Q: The target is the glucose-like IIB component of a PTS system from Actinomycetes: MQMPDPHAIMQALGGRDNIVSIVGCITRVRVEVADPSAVSDSGLRCDGVVGVVRSGKVVQVVIGPSADELAEQLNDLEKDK

The starting antibody Fv, numbered sequentially along each chain, is: VH: QVQLQQSGADLVRPGASVKLSCTASGFTITDYNMHWVKQRPEQGLEWIGRIDPKNGQTKYAPKFQDKATLTADTSSNTAYLQLSSLTSEDTAVYYCGRFGQRASWGQGTTLTVSS VL: DIVMTQSQKLMSTSVGDRVSITCKASQIIGKMVAWYQQKPGQSPKPLIYLASTRHTGVPDRFTGSGSGTDFTLTINNVQSDDLADYFCLQSFTSPYTFGAGTKLELK

This is the structural model for those sequences.
Amino acid sequence: MQMPDPHAIMQALGGRDNIVSIVGCITRVRVEVADPSAVSDSGLRCDGVVGVVRSGKVVQVVIGPSADELAEQLNDLEKDK
Amino acid sequence: QVQLQQSGADLVRPGASVKLSCTASGFTITDYNMHWVKQRPEQGLEWIGRIDPKNGQTKYAPKFQDKATLTADTSSNTAYLQLSSLTSEDTAVYYCGRFGQRASWGQGTTLTVSS
Amino acid sequence: DIVMTQSQKLMSTSVGDRVSITCKASQIIGKMVAWYQQKPGQSPKPLIYLASTRHTGVPDRFTGSGSGTDFTLTINNVQSDDLADYFCLQSFTSPYTFGAGTKLELK
């Protein structure tokens, strides 16, 4: 329904400096982070997020059909420092 | 001190192409998206697009998809806007810049398209 | 495309007044709004990013507020140096779009 606030997602991922890569995958945004301990699970579970899947340095944020759009917005936010 | 120095004013004929430059000092352009904006007198600002100079990836507003080409030369720390098939509607001031917390804009380049 | 509407094109004020300039987005955009000041013959100057955070060097009499669709730039204790055009920018989704601007003049 409503896409999550990309700034809130970025903060929950530990901020711009914690991001290694961000890729959209159909219904998920797949993020590789530098320091997984800086990621806030509670911050990621905001309006528009269906689920969160974590494994090591990889965080997948499940949002549904707008995943590519969110990934683009997060990449732009990371590069518009 | 951060600065974006844009190329000088240009007068060109309809149908020609032009390449406007934007050279950064005080930061490395590969760390940022570089945006381009068009402003016509007494009109609002129009976002043309942006380039990520690290990998060359671009995004354009649909209005400019067939008009503008964004490139970057990381060795000279310079971003470029090429405008093709010029018409009088392309007469404007063109800005380059960074957006976000580190927002910084160049001084603008005035382009005049006249027969 | 997201339309950013600044309903007031021209505002007249006096030194010392409080002025509020509004910007309404055609859809929910969170806080992905910036405010710019532009004086004649100059490039735009960043004032506010993320709806409410002042850019470095911007006097604290400039404040931004809002979230969702309705955003406001408030200028407290207006100075003669504040005569300019003011416009919002959304950076929520491409294409990024600007408001048409609000011109601030002194009475």
């Amino acid at each position: 329904m409503q896409m999550p606030d990309p700034h809130a997602i970025m903060q929950a991922l530990g901020g711009r400096d914690n991001i290694v890569s961000i890729v959209g995958c159909i219904t998920r945004v797949r993020v590789e982070v530098a320091d997984p301990s800086a990621v806030s699970d509670s911050g990621l579970r905001c309006d528009g997020v269906v689920g969160v899947v974590r494994s090591g340095k990889v965080v997948q944020v499940v949002i549904g059909p707008s995943a590519d759009e969110l990934a683009e917005q997060l990449n732009d936010l990371e590069k518009d420092k | 001190q951060v600065q974006l120095q844009q190329s000088g004013a240009d007068l060109v004929r309809p149908g020609a192409s032009v390449k406007l430059s934007c050279t950064a000092s005080g930061f490395t352009i590969t760390d940022y998206n570089m945006h381009w904006v068009k402003q016509r007198p007494e009109q609002g600002l129009e976002w043309i697009g942006r380039i990520d100079p690290k990998n060359g990836q671009t995004k354009y507003a649909p209005k400019f998809q067939d008009k503008a080409t964004l490139t970057a030369d990381t060795s000279s720390n310079t971003a470029y806007l090429q405008l093709s098939s010029l018409t009088s509607e392309d007469t404007a001031v063109y800005y380059c810049g960074r957006f976000g917390q580190r927002a910084s804009w160049g001084q603008g380049t005035t382009l005049t398209v006249s027969s | 495309d997201i339309v950013m509407t600044q309903s007031q094109k021209l505002m007249s004020t006096s030194v010392g007044d409080r002025v509020s300039i509004t910007c309404k987005a055609s859809q929910i955009i969170g806080k992905m709004v910036a405010w710019y000041q532009q004086k004649p013959g100059q490039s735009p100057k960043p004032l506010i990013y993320l709806a409410s955070t002042r850019h470095t060097g911007v006097p604290d009499r400039f404040t931004g507020s809002g979230s969702g669709t309705d955003f406001t730039l408030t200028i407290n204790n207006v100075q003669s140096d504040d005569l300019a055009d003011y416009f919002c920018l959304q950076s929520f989704t491409s294409p990024y779009t600007f408001g048409a601007g609000t011109k601030l003049e002194l009475k």

A: All structures and binding effects here are model predictions, and experiments might show otherwise.

Q: The first step puts lysine in place of VH Asn33 and glutamine in place of VH His35, both in CDR-H1. Asn33 hydrogen-bonds to the target's Asp76 and Lys79, and His35 to its Asp80. What happens?

A: Predicted affinity is far lower, and no reliable binding pose emerges. Longer side chains may not fit these polar contacts, though either edit could be responsible. The start remains the parent sequence.

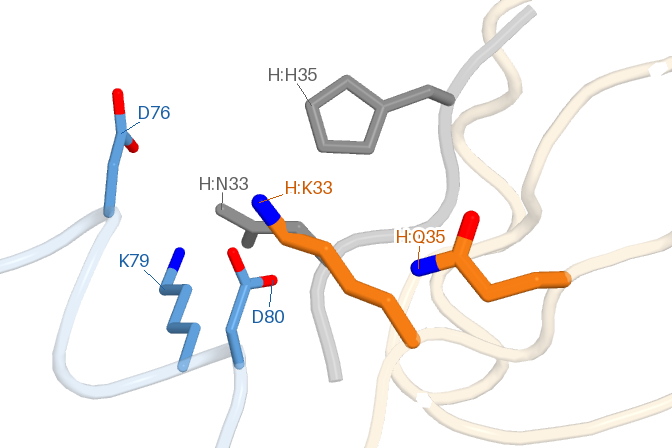
Lysine in place of VH Asn33 and glutamine in place of VH His35, near target Asp76, Lys79 and Asp80, with old side chains gray, new ones orange and target residues blue. Throughout, dashed lines are the polar contacts of just the one model drawn; the text goes by what most predictions agree on, which may be fewer bonds.

Q: What about glutamate in place of VH Thr30 (CDR-H1), with histidine in place of VL Leu50 (CDR-L2)? Thr30 has a backbone hydrogen bond to target Lys79, and Leu50 rests against target His7.

A: Predicted affinity is about the same, so neither is kept. Glu30 only grazes Lys79 and His50 finds no lasting partner, suggesting that the old contacts contribute little.

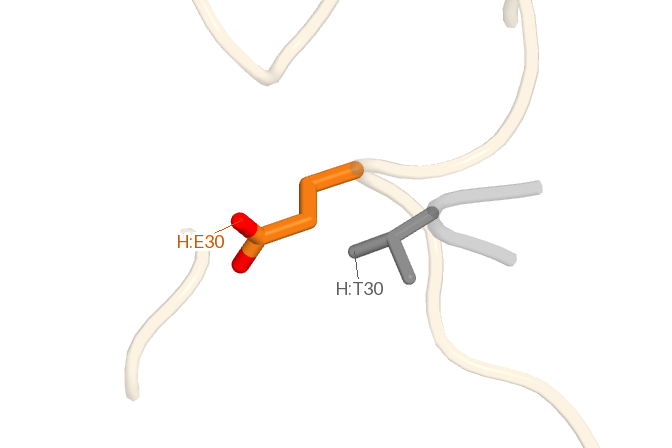
Glutamate in place of VH Thr30, with no target residue near enough to draw.

Q: And isoleucine alone in place of VH Thr30, with its bond to target Lys79?

A: Again, predicted affinity hardly moves, and Thr30 stays. Isoleucine makes the same bond, which uses the backbone and probably depends little on the side chain.

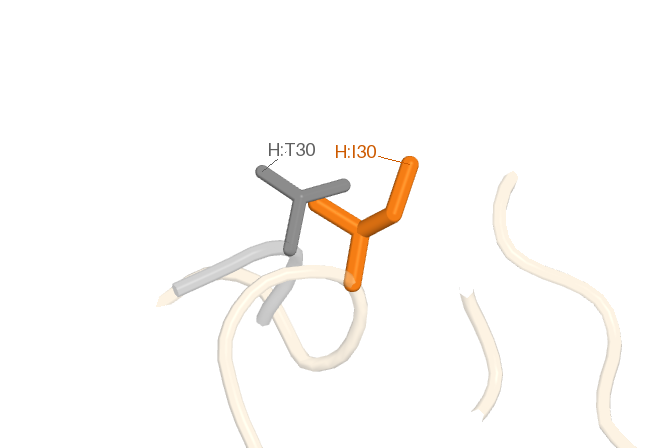
Isoleucine in place of VH Thr30, with no target residue in drawing range.

Q: Next is tyrosine in place of VL Phe92 in CDR-L3. The phenylalanine lies against target Met3 and Pro6 and has a backbone hydrogen bond to target Gln73.

A: Predicted affinity is higher, and this becomes the parent sequence. Tyr92 settles against target His7 instead, while VL Leu50, Thr93 and Tyr96 lose contacts. A more polar ring may suit the histidine, but the contacts do not clearly explain the gain.

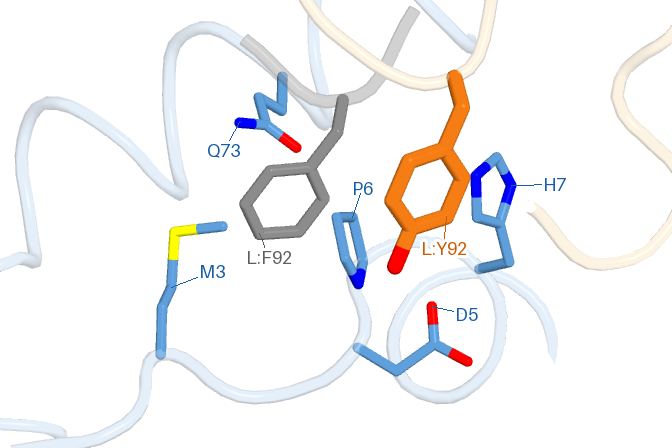
Tyrosine in place of VL Phe92, with target Met3, Asp5, Pro6, His7 and Gln73.

Q: VL Leu50 now has no stable contact with the target. What does aspartate in its place do?

A: It gives higher predicted affinity and is carried forward. Asp50 forms a salt bridge with Arg16 on a target helix, and VH Arg102 gains one with target Asp17. Replacing an idle hydrophobic group with a complementary charge probably helps.

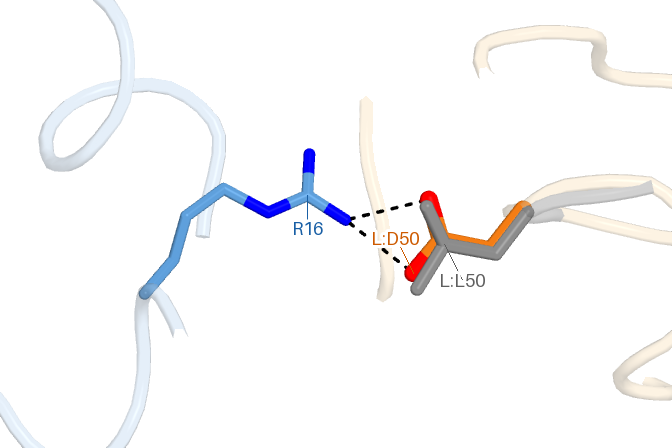
Aspartate in place of VL Leu50 beside target Arg16, with the old binder overlaid on the new pose.

Q: Take arginine in place of VH Gln101 (CDR-H3) and phenylalanine in place of VL Tyr92. Gln101 skims target Asp17, Asp80 and Lys81, while Tyr92 lies against target His7 and has a backbone hydrogen bond to it.

A: The pair has lower predicted affinity and is dropped. Arg101 bonds backbone to backbone with Lys81 and Phe92 keeps the His7 contacts, but CDR-H1 loses contacts with target Lys79 and Lys81. Losing the hydroxyl may cost something, as may adding positive charge near a lysine.

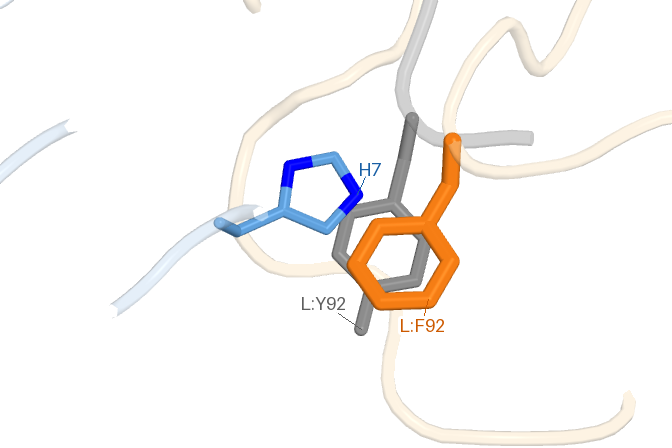
Phenylalanine in place of VL Tyr92, beside target His7.

Q: How about arginine in place of VH Lys59 (CDR-H2) and tyrosine in place of VH Phe99 (CDR-H3)? Lys59 currently forms a salt bridge with target Asp76, and Phe99 just brushes target Asp80.

A: Predicted affinity is higher, and both join the parent sequence. Arg59 bridges target Glu69 and Glu72, VH Arg50 also engages Glu72, and Tyr99 still only brushes Asp80. Arginine's broad charged group plausibly suits this acidic helix face, although neither edit is tested alone.

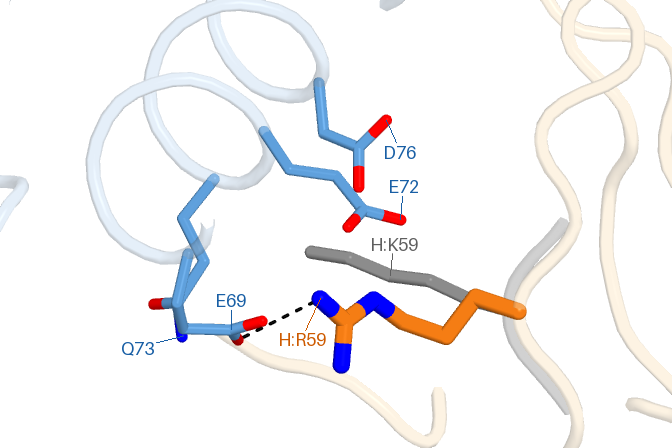
Arginine in place of VH Lys59 near target Glu69, Glu72, Gln73 and Asp76, with the old binder overlaid on the new pose.

Q: Another step has serine in place of VH Gly100 (CDR-H3) and phenylalanine in place of VL Tyr92. The glycine lightly touches target Asp80 and Lys81, and the tyrosine holds target His7.

A: Much lower predicted affinity rules this pair out. Ser100 hydrogen-bonds to target Arg16 and the Asp80 backbone, yet VH Gln101 loses its backbone bond to Lys81, and Phe92 keeps only the packing on His7. Even a small side chain at VH 100 may disturb the loop, but the two effects cannot be separated.

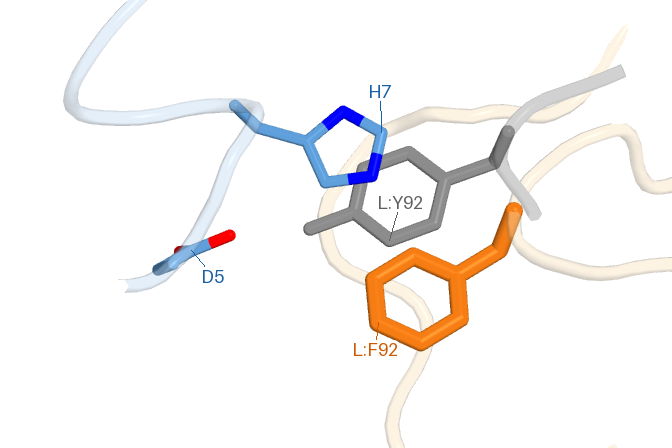
Phenylalanine in place of VL Tyr92, with target Asp5 and His7.

Q: What follows from tyrosine in place of VH Asn33 and phenylalanine in place of VL Tyr96 (CDR-L3)? Asn33 bonds to target Asp76 and leans on Lys79, and Tyr96 now hydrogen-bonds to target Asp80.

A: Predicted affinity is far lower, with no dependable pose, and both are discarded. A ring may crowd VH 33, and phenylalanine lacks a hydroxyl to offer Asp80.

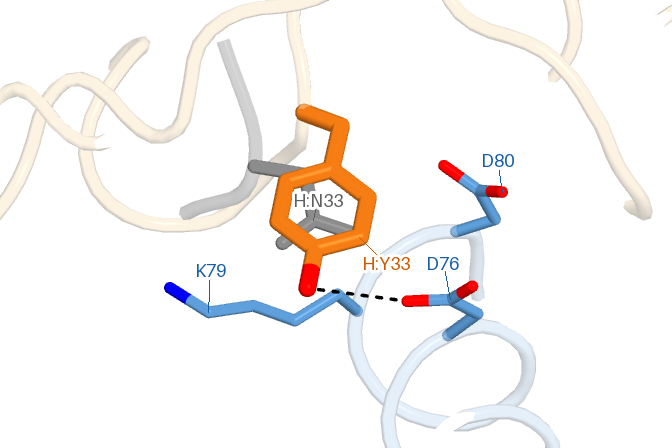
Tyrosine in place of VH Asn33, near target Asp76, Lys79 and Asp80.

Q: Consider glutamate in place of VH Asp52 (CDR-H2) and glycine in place of VL Tyr96. Asp52 lies against target Lys79 in a salt bridge, and Tyr96 bonds to target Asp80.

A: This gives much lower predicted affinity, so the parent sequence stands. Glu52 touches Lys79 without the salt bridge, Gly96 has no firm contact, and VH Arg50 and Arg59 lose bridges to the target's glutamates. Removing the large ring may loosen the interface, though Glu52 could contribute.

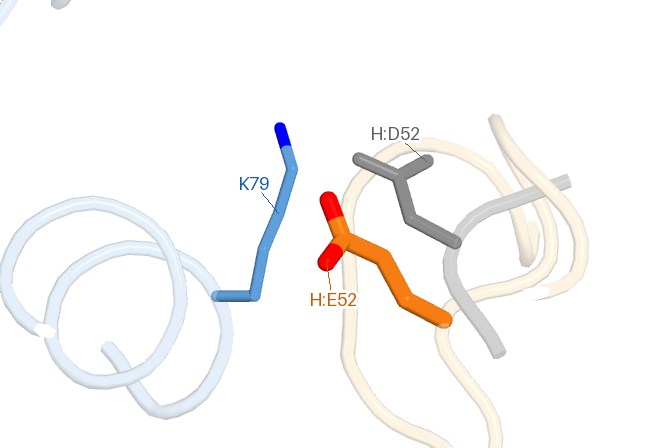
Glutamate in place of VH Asp52, beside target Lys79.

Q: And asparagine in place of VH Asp31, a CDR-H1 residue in marginal contact with target Lys79?

A: Predicted affinity is essentially unchanged, and the edit is not kept. Asn31 is just as peripheral, so the charge here seems to matter little.

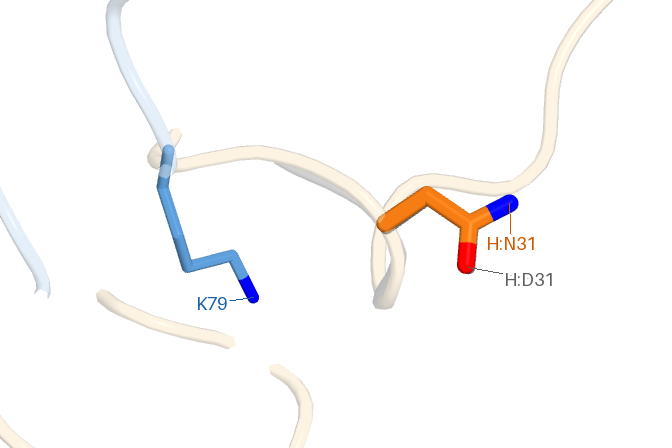
Asparagine in place of VH Asp31, near target Lys79.

Q: Now come threonine in place of VH Tyr32 (CDR-H1) and tyrosine in place of VH Gln101. Tyr32 hardly reaches target Lys79, and Gln101 bonds backbone to backbone with target Lys81.

A: Together they make predicted affinity higher and enter the parent sequence. Thr32 remains marginal. Tyr101 keeps the backbone bond and also packs against Lys81, while VL Tyr96 gains packing on target Asp80. An aromatic ring is a plausible partner for lysine's long side chain, but the credit belongs to the pair.

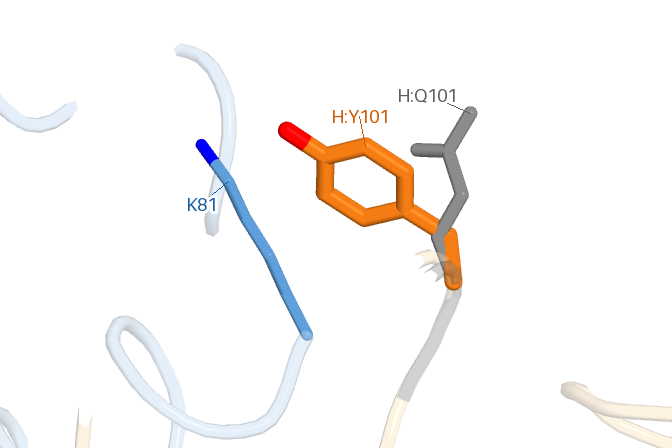
Tyrosine in place of VH Gln101, beside target Lys81.

Q: What about arginine alone in place of VH Gly100, which lightly touches target Asp80 and Lys81?

A: Predicted affinity is far lower, and glycine stays. Arg100 presses on Asp80 and the pose shifts, separating VL Met32 from target Leu77, VL Asp50 from Arg16 and VL Tyr96 from its bond with Asp80. Taken with the serine variant, this suggests little room for a side chain.

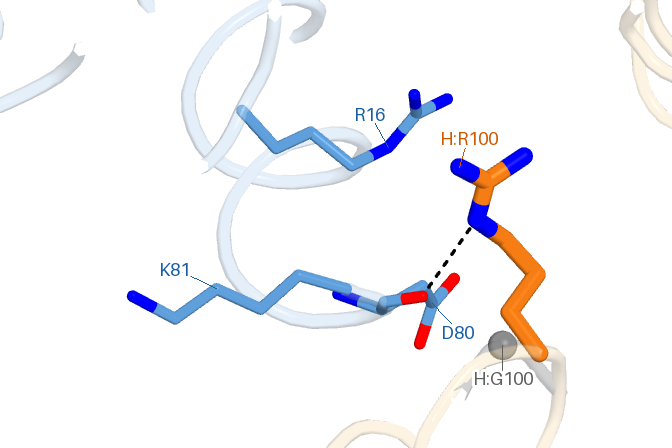
Arginine in place of VH Gly100 near target Arg16, Asp80 and Lys81, with the old binder overlaid on the new pose.

Q: Suppose tryptophan goes in place of VH Asp52, the salt-bridge partner of target Lys79.

A: Predicted affinity is about level, and Asp52 is retained. Trp52 lies against target Asn75 and Lys79, so packing may offset the lost charge pair. This tolerance hints that Gly96 was the costlier partner of the earlier Glu52 edit.

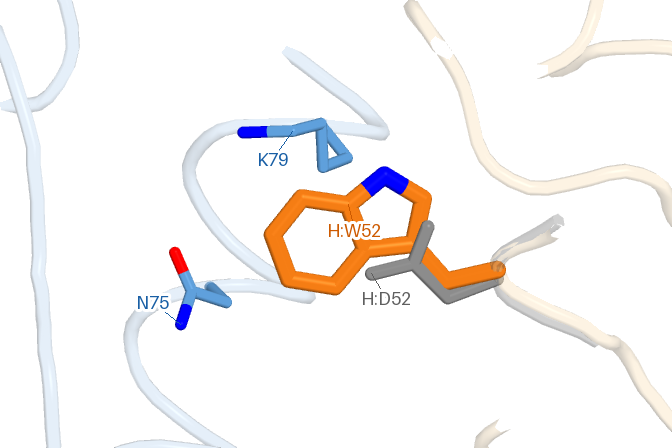
Tryptophan in place of VH Asp52, with target Asn75 and Lys79.

Q: What of tyrosine in place of VH Arg102 (CDR-H3) and arginine in place of VL Tyr96? Arg102 now only grazes target Lys79, while Tyr96 both bonds to and packs against target Asp80.

A: The result is much lower predicted affinity, and neither is adopted. Arg96 forms a salt bridge with Asp80, but Tyr102 makes no lasting contact and VH Tyr101 loses its packing on target Lys81. A charge pair may not replace the ring's fit, or the CDR-H3 edit may unsettle its loop.

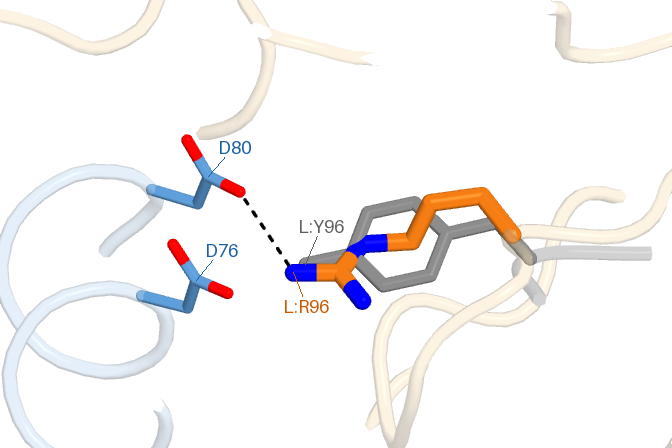
Arginine in place of VL Tyr96, near target Asp76 and Asp80.

Q: Then there is aspartate in place of VH Asn33, with asparagine in place of VL Tyr96. The old residues hydrogen-bond to target Asp76 and Asp80, respectively.

A: Predicted affinity is far lower, no trustworthy pose appears, and the pair is set aside. Asp33 would probably repel Asp76, and Asn96 may be too short to reach Asp80.

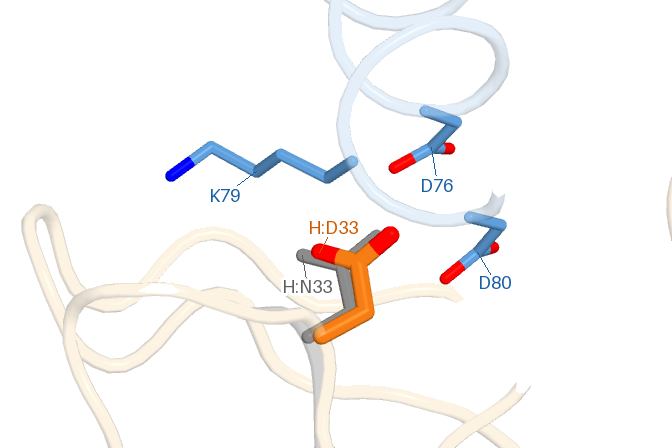
Aspartate in place of VH Asn33 near target Asp76, Lys79 and Asp80, with the variant overlaid on the earlier design's pose.

Q: And leucine in place of VH Tyr101, with phenylalanine in place of VL Tyr92? These tyrosines pack against target Lys81 and His7, respectively, each with a backbone bond too.

A: With these, predicted affinity is lower, so both tyrosines stay. Leu101 keeps the backbone bond but loses the packing, while Phe92 keeps its His7 contacts. The lost packing could matter, but every variant restoring Phe92 has lower predicted affinity.

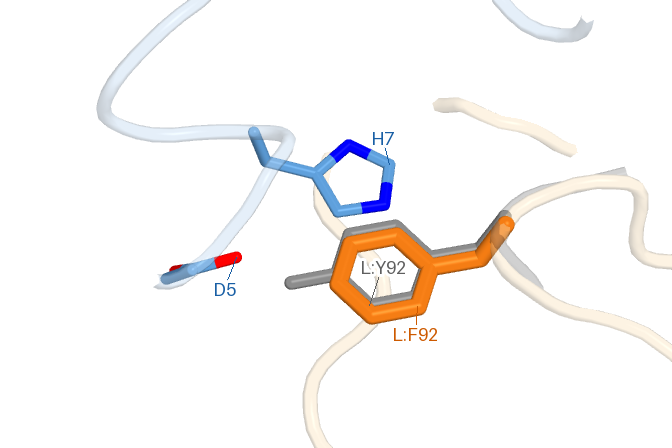
Phenylalanine in place of VL Tyr92, near target Asp5 and His7.

Q: Which design comes out best?

A: The standing parent sequence, with VH Thr32, Arg59, Tyr99 and Tyr101 and VL Asp50 and Tyr92. Its predicted affinity is far higher than the start's, and its interface is modelled with confidence.

Its sequence is: VH: QVQLQQSGADLVRPGASVKLSCTASGFTITDTNMHWVKQRPEQGLEWIGRIDPKNGQTRYAPKFQDKATLTADTSSNTAYLQLSSLTSEDTAVYYCGRYGYRASWGQGTTLTVSS VL: DIVMTQSQKLMSTSVGDRVSITCKASQIIGKMVAWYQQKPGQSPKPLIYDASTRHTGVPDRFTGSGSGTDFTLTINNVQSDDLADYFCLQSYTSPYTFGAGTKLELK

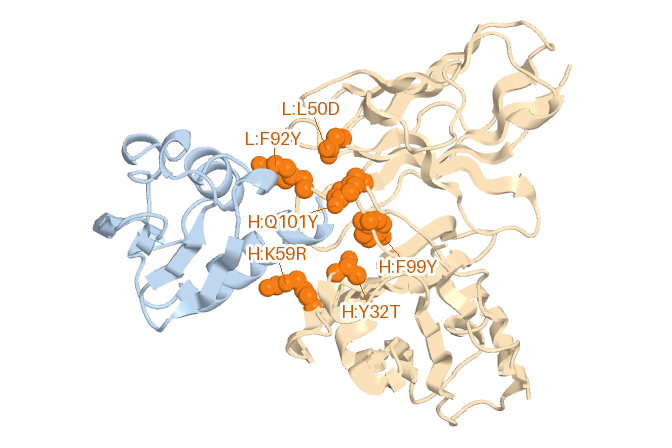
The whole final complex, with the target pale blue, the binder pale orange and side chains that differ from the start as orange spheres.

Q: What does this target want from a binder?

A: The predictions favor matching its acidic helix face. VH Arg50 and Arg59 supply positive charge to target Glu69, Glu72 and Asp76, while VH Asn33, VH His35 and VL Tyr96 offer hydrogen bonds to Asp76 and Asp80. Target Lys79 accepts either aspartate or tryptophan at VH 52.

Beyond that face, they favor aspartate at VL 50 for target Arg16, tyrosine at VL 92 for His7 and, on evidence from paired edits, tyrosine at VH 101 for Lys81. VH 30 and 31 appear tolerant.

They argue against adding a side chain at VH Gly100, and against replacing VH Asn33, VH His35 or VL Tyr96, although those three change only in paired edits. A new hydrogen bond or salt bridge is no assurance of higher predicted affinity when established contacts are lost with it.